# An antibody Fv against small ribosomal subunit protein uS17

The target was small ribosomal subunit protein uS17 from unclassified Planctomycetota, possibly one domain of it.

Target sequence: MEAKAQATETARNSRRSAQGTVTSAGMNKSIGVRVERVVKHPKYNKYIRRHSKFIVHDEENAANVGDIVDIAECRPLSKTKRWRLLSVVKTAVDDGGAL

Starting Fv, with heavy (H:) and light (L:) chains each numbered sequentially: VH: EVQLVESGGGLVQPGGSLRLSCAASGFNIESYGIHWVRQAPGKGLEWVARIYAFFDDTRYADSVKGRFTISADTSKNTAYLQMNSLRAEDTAVYYCAKLNPGKRSMALAVWGQGTLVTVSS VL: DIQMTQSPSSLSASVGDRVTITCRASQDISDSGRNYLAWYQQKPGKAPKLLIYWASNLQSGVPSRFSGSGSGTDFTLTISSLQPEDFATYYCQQSYSEPYTFGQGTKVEIK

All structures and binding effects here were computed rather than measured, and they may be mistaken.

## Variant 1: H:S31R and H:F54L

The predicted consequence of H:S31R and H:F54L for complex formation was a large loss. In the starting design, the first reference, H:Ser31 in CDR-H1 hydrogen-bonded to target Thr23, Ser24 and Ala25 and touched Val65. H:Phe54 in CDR-H2 lay against target Ser24, Gly32 and Lys53. The variant could not be placed reliably on the target. Arginine may have crowded the site, or leucine may have covered less surface than the flat ring.

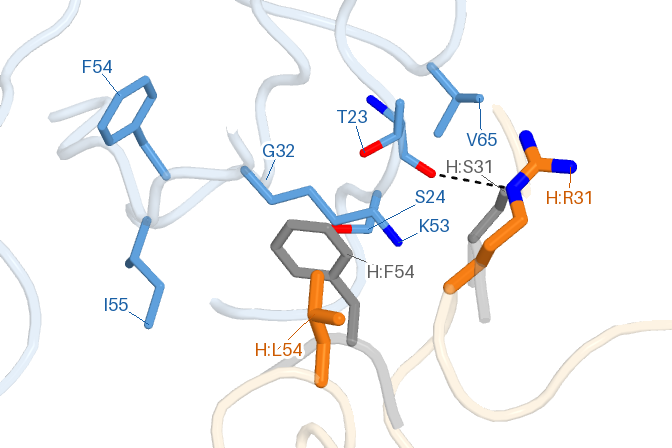
H:F54L and H:S31R near target Thr23, Ser24, Lys53 and Val65, with old side chains gray, new ones orange and target residues blue. The close-ups each come from a single predicted structure, whose polar contacts are dashed; the text counts only contacts that most of the models share.

## Variant 2: H:E30L, H:F55Y and H:P101Q

The modelled binding verdict on H:E30L, H:F55Y and H:P101Q was steady, and the reference stayed. H:Tyr55 kept the phenylalanine's packing on target Ser24, Met27, Ser30, Ile31 and Ile55, adding hydrogen bonds to the Ser24 and Ser30 backbone. H:Phe54 gained a backbone bond to target Lys53. However, H:Leu30 lost the backbone bond to target Ser24, and H:Gln101 gave up the proline's contact with target Gly97. Gains and losses may have cancelled.

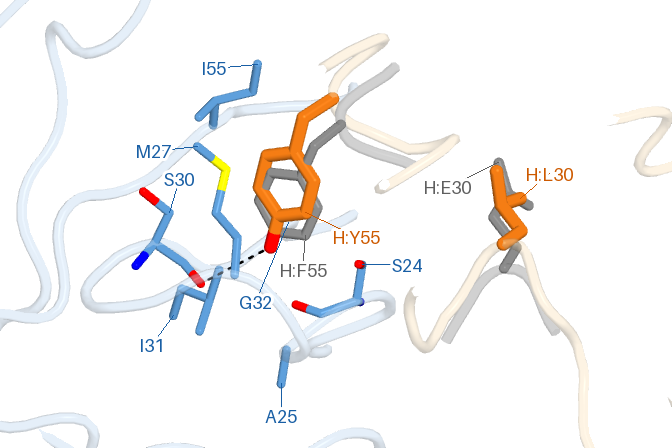
H:F55Y and H:E30L beside target Ser24, Met27, Ser30 and Ile55.

## Variant 3: H:F55L, H:R104S and L:S60W

The variant carrying H:F55L, H:R104S and L:S60W was predicted to bind far less tightly than the reference. H:Arg104 in CDR-H3 had formed a salt bridge with target Asp58 and hydrogen bonds to Asn61 and the backbone of Met27, Ser30 and Ala63. Serine has neither the reach nor the charge for that network. The H:Phe55 ring was removed too, while L:Ser60 had made no lasting contact. No dependable complex emerged, and the arginine's removal was a plausible cause.

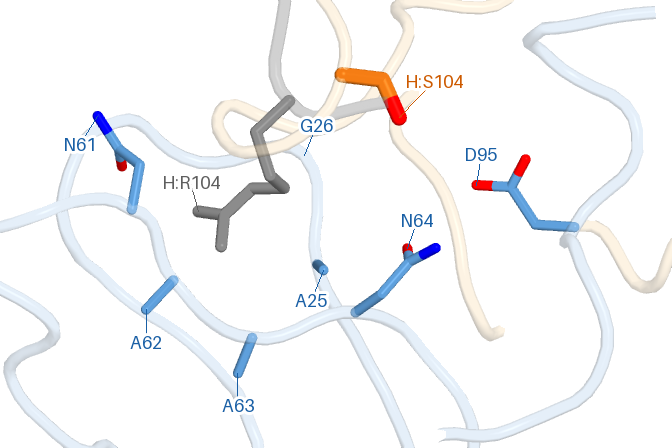
H:R104S among target Ala25, Asn61, Ala63 and Asn64.

## Variant 4: H:Y52K and H:L99T

With H:Y52K and H:L99T, binding dropped sharply, per model. H:Tyr52 had hydrogen-bonded to the backbone of target Gly26 and rested on Gly26 and Met27, and H:Leu99 had also touched Gly26. Both swaps made the surface facing this uncharged loop more polar, and burying a lysine there could be costly. The binding geometry was left unresolved.

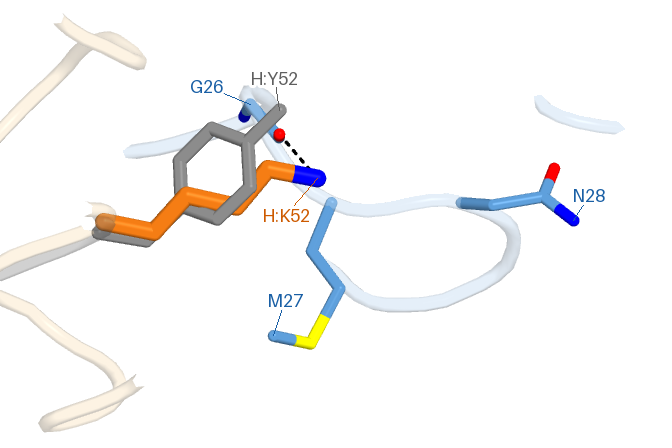
H:Y52K next to target Gly26, Met27 and Asn28.

## Variant 5: H:S31Y, H:Y52K and H:F54Y

Making H:S31Y, H:Y52K and H:F54Y was expected to compromise binding severely. A bulky ring replaced the small H:Ser31 beside target Thr23, lysine again faced target Met27, and H:Tyr54 added a hydroxyl to the ring that had lain on target Gly32 and Lys53. The model found no convincing arrangement. Since H:Y52K also accompanied the previous loss, neither new tyrosine could be judged separately.

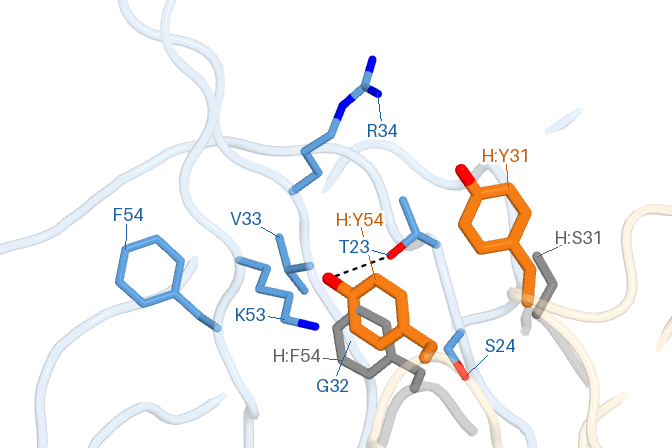
H:F54Y and H:S31Y near target Thr23, Ser24, Gly32 and Lys53.

## Variant 6: H:N100R and H:A109Y

After H:N100R and H:A109Y, the binder was predicted to bind more loosely. H:Asn100 had only grazed target Gly97, and H:Ala109 had no stable contact, so the old contacts did not explain the decline. The new complex was too uncertain to read. Larger side chains might have disturbed CDR-H3 or crowded the target's C-terminal tail.

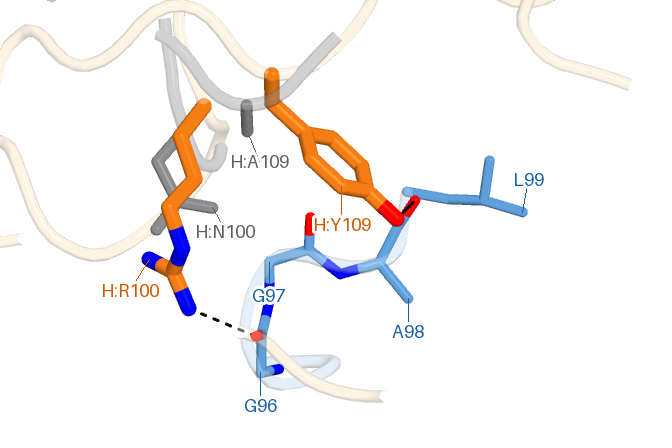
H:A109Y and H:N100R by target Gly97, Ala98 and Leu99.

## Variant 7: L:D31G and L:Y36F

For L:D31G and L:Y36F, the computed effect on complex formation was a large loss. In CDR-L1, L:Asp31 had formed a salt bridge with target Lys29, and L:Tyr36 a hydrogen bond with target Asn61. The swaps deleted the carboxylate and the hydroxyl, and no reliable binding mode remained. At least one of these polar contacts probably mattered, though glycine could also have loosened the loop.

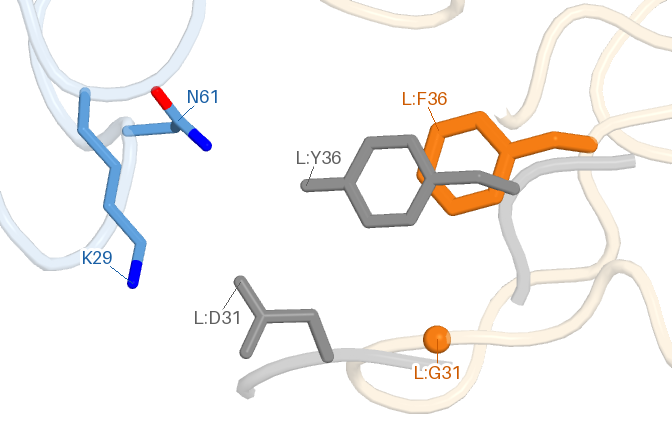
L:D31G and L:Y36F with target Lys29 and Asn61.

## Variant 8: H:S31K, H:L99T and L:S32H

The predicted verdict on H:S31K, H:L99T and L:S32H was little change, so the reference stood. H:Lys31 lost the serine's bond to target Thr23 but kept the backbone bonds to Ser24 and Ala25, and it reached the target's terminal Leu99. A long side chain could therefore fit here. L:His32 packed against target Glu59 and Glu60, where serine had only brushed Glu60. H:Thr99 lost touch with target Gly26, and H:Phe55 with target Ser24. Tolerance of H:L99T pointed to H:Y52K as the likelier problem in variant 4.

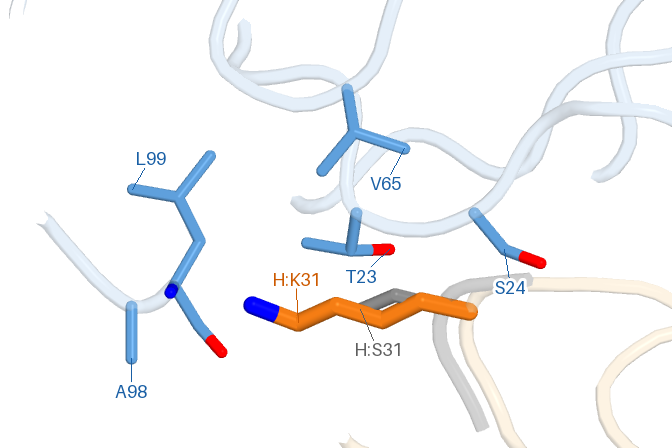
H:S31K near target Thr23, Ser24, Val65 and Leu99.

## Variant 9: H:S31D, H:F54P and H:A109S

The H:S31D, H:F54P and H:A109S variant bound much less tightly than the reference in the model, without a credible placement. Aspartate put a negative charge where H:Ser31 had bonded to the backbone of target Thr23. Proline removed the ring covering target Gly32 and Lys53 and may have bent CDR-H2. Either seemed a likelier cause than the small change at H:Ala109, which had no regular contact.

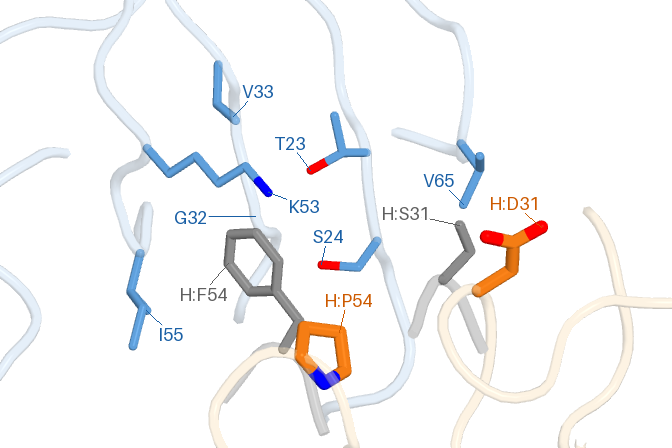
H:S31D and H:F54P beside target Thr23, Ser24, Gly32 and Lys53.

## Variant 10: H:F54L and H:L99F

With H:F54L and H:L99F, modelled binding fell. Leucine again replaced the ring lying on target Ser24, Gly32 and Lys53, while a bulkier phenylalanine took the place of H:Leu99 against target Gly26. No trustworthy complex was obtained. A second decline with H:F54L suggested that hydrophobicity alone was insufficient there, although the swap was never tested by itself.

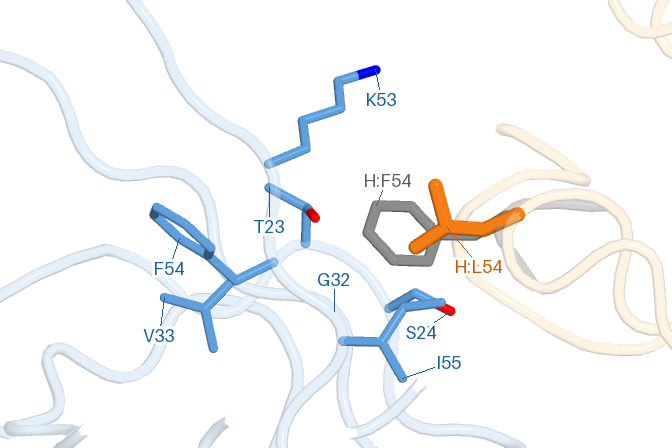
H:F54L facing target Ser24, Gly32, Lys53 and Ile55.

## Variant 11: H:Y32H, H:F54I and H:L99I

Introducing H:Y32H, H:F54I and H:L99I was expected to impair binding greatly. Histidine offered a smaller, more polar ring where H:Tyr32 had leaned on target Val65. The isoleucines brought branching close to the backbone at positions that had touched target Gly32 and Gly26. The complex was poorly defined, but the result fitted a preference for a broad, flat side chain at H:54.

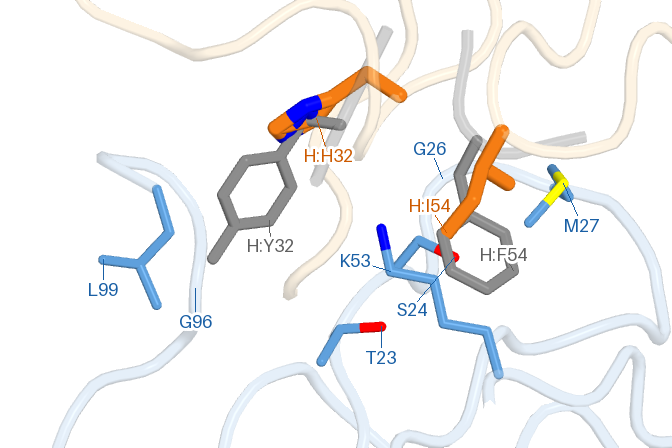
H:F54I and H:Y32H near target Thr23, Ser24, Gly26 and Lys53.

## Variant 12: H:F54E, H:D57S and H:G102A

After H:F54E, H:D57S and H:G102A, the predicted grip on the target was looser. Glutamate might have paired with target Lys53, but it sacrificed the ring's packing, and no well-defined complex supported such a pairing. Serine shortened H:Asp57, which had touched target Met27. Alanine may have restricted CDR-H3 at H:Gly102, which had skimmed target Asn64 and Asp94.

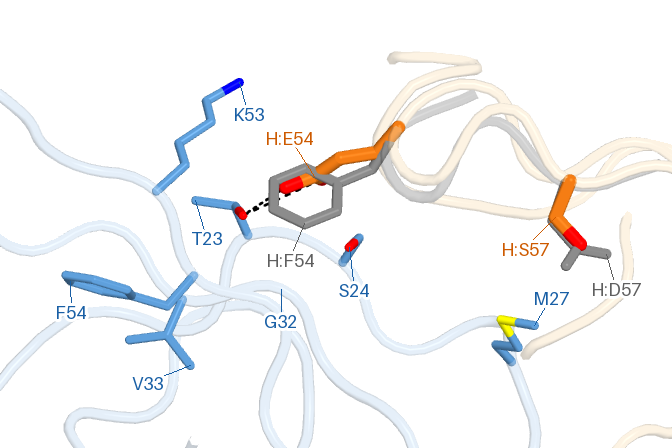
H:F54E and H:D57S by target Ser24, Met27, Gly32 and Lys53.

## Variant 13: H:L99V and L:S32I

The modelled consequence of H:L99V and L:S32I for complex formation was a gain, and this variant became the reference. L:Ile32 packed on target Glu59 and Glu60, presumably against their side-chain carbons, where serine had hardly reached. The shorter H:Val99 kept only a faint contact with target Gly26. The added packing was a reasonable explanation but an incomplete one, since L:His32 had made similar contacts in variant 8 without a net benefit.

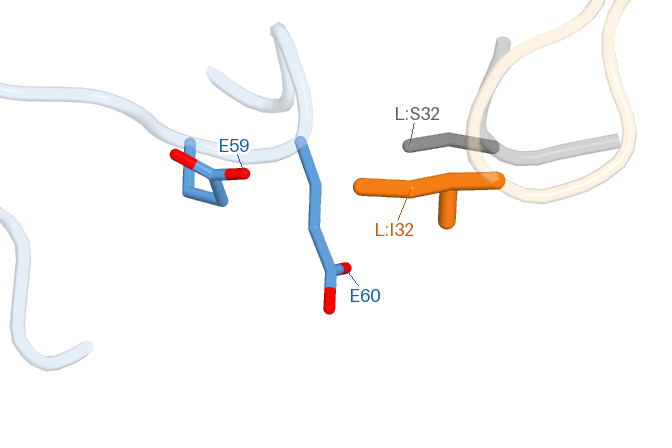
L:S32I against target Glu59 and Glu60.

## Variant 14: H:F54W, H:N100R and H:M106F

The computed binding verdict on H:F54W, H:N100R and H:M106F was an improvement, and all three entered the reference. H:Trp54 kept the packing on target Ser24, Gly32 and Lys53, extended it to target Phe54 and Ile55, and hydrogen-bonded to target Thr23. Indole offers both a wider face and an NH donor.

H:Phe106 spread over target Gly26, Met27, Asn28 and Asn61, where methionine had touched only Asn28. H:Arg100 merely grazed the target's tail, and H:Lys98 gained a bond to the backbone of target Leu99. The larger rings seemed the likeliest contributors, though neither was isolated.

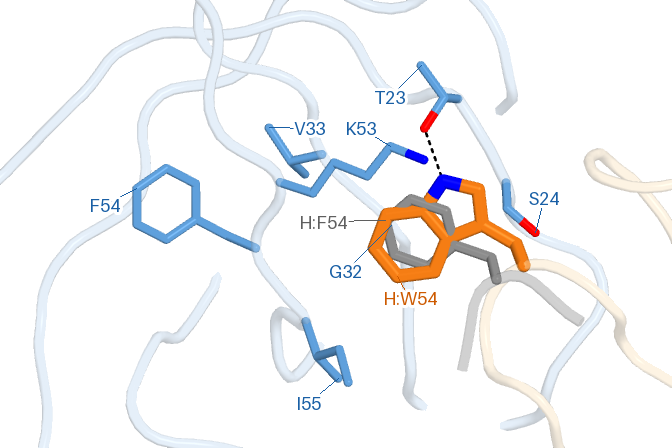
H:F54W over target Thr23, Ser24, Gly32, Lys53, Phe54 and Ile55.

## Variant 15: H:R104H and L:D31E

The H:R104H and L:D31E variant was predicted to bind far more weakly than the new reference. H:His104 still touched target Asn61, bonded to the Ala63 backbone and added a bond to Asn64. It lost the salt bridge to target Asp58 and the hydrogen bonds to Ala25, Met27, Ser30 and Asn61. Histidine, shorter and mostly neutral, apparently could not replace arginine.

L:Glu31 kept the salt bridge to target Lys29 but came close to the like-charged Glu59. H:Ser31, H:Trp54 and H:Phe55 also shed contacts with the target.

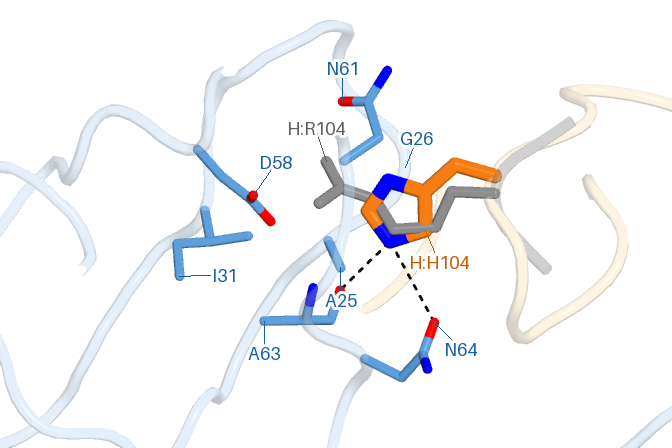
H:R104H among target Ala25, Asp58, Asn61, Ala63 and Asn64.

## Variant 16: H:S31R, H:R104L and L:S60T

With H:S31R, H:R104L and L:S60T, binding fell steeply, per model, and no reliable complex formed. Leucine could supply neither the charge for target Asp58 nor donors for the surrounding backbone. H:S31R again altered the residue bonded to target Thr23, while L:Ser60 had only brushed target Gly97. Every replacement of H:Arg104 had now accompanied a large predicted loss, always alongside other swaps.

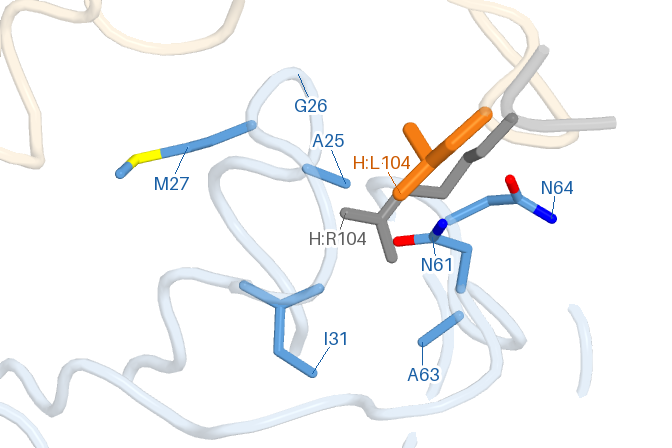
H:R104L near target Ala25, Met27, Asn61 and Ala63.

## Variant 17: H:Y52A, H:V99L and H:P101S

Making H:Y52A, H:V99L and H:P101S was expected to improve binding, and all three were kept. H:Pro101 had rested on target Ala98 and Leu99. H:Ser101 instead hydrogen-bonded to the backbone of target Leu99, helped by a backbone NH that proline lacks, and H:Ala109 now touched that residue too. The restored H:Leu99 packed on target Gly26 again.

H:Ala52 still touched target Met27 but lost the tyrosine's contacts with Gly26, so that ring was dispensable here. H:Ser31, H:Trp54 and H:Arg104 also gave up contacts, with target Gly26, Phe54 and Ala25 respectively. A better hold on the tail may have outweighed these losses.

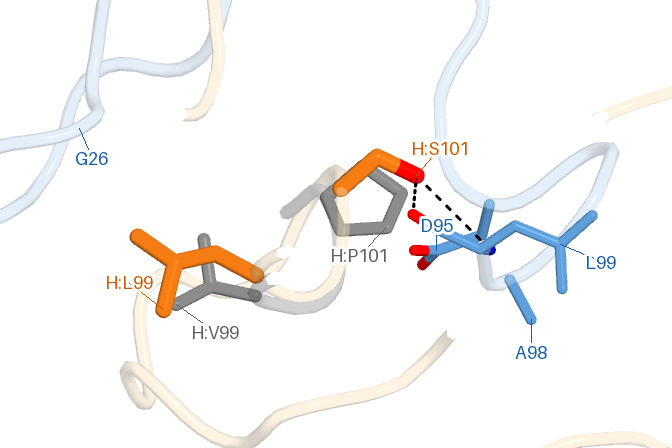
H:P101S and H:V99L with target Gly26, Asp95, Ala98 and Leu99.

## The final design

Variant 17 was the best overall, with a confidently modelled interface and far better predicted binding than the start. It carried H:Y52A, H:F54W, H:N100R, H:P101S, H:M106F and L:S32I.

Final sequence: VH: EVQLVESGGGLVQPGGSLRLSCAASGFNIESYGIHWVRQAPGKGLEWVARIAAWFDDTRYADSVKGRFTISADTSKNTAYLQMNSLRAEDTAVYYCAKLRSGKRSFALAVWGQGTLVTVSS VL: DIQMTQSPSSLSASVGDRVTITCRASQDISDIGRNYLAWYQQKPGKAPKLLIYWASNLQSGVPSRFSGSGSGTDFTLTISSLQPEDFATYYCQQSYSEPYTFGQGTKVEIK

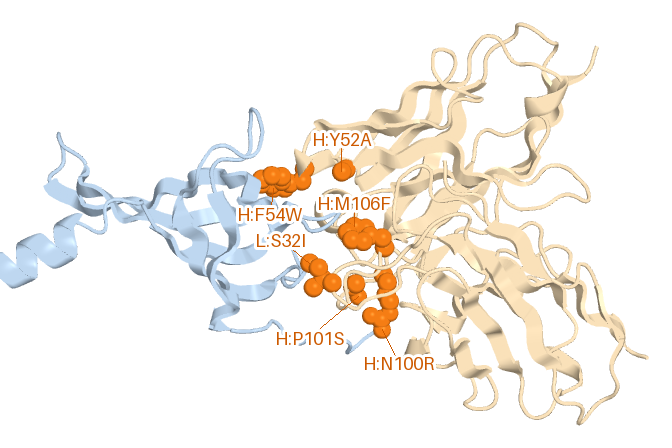
The whole final complex, with the target pale blue, the binder pale orange and side chains that differ from the start as orange spheres.

## What the target wants from a binder

The predictions favored arginine at H:104, pairing with target Asp58 and donating hydrogen bonds to the nearby backbone. They also favored broad rings: tryptophan at H:54 over target Ser24, Gly32 and Lys53, phenylalanine or tyrosine at H:55 against target Met27 and Ile55, and phenylalanine at H:106 on target Met27, Asn28 and Asn61.

Around that core, the best design used H:Ser31 to bond with target Thr23 through Ala25, H:Leu99 to cover target Gly26, and H:Ser101 to hold the target's tail. Its light chain offered L:Asp31 to target Lys29, the L:Tyr36 hydroxyl to target Asn61, and L:Ile32 to target Glu59 and Glu60.

The predictions argued against replacing H:Arg104, putting non-aromatic residues at H:54, placing lysine at H:52, or stripping both polar contacts from CDR-L1. At H:31, lysine was tolerated, whereas arginine, tyrosine and aspartate appeared only in variants predicted to bind much worse. Because swaps always came in groups, each of these preferences remained an inference.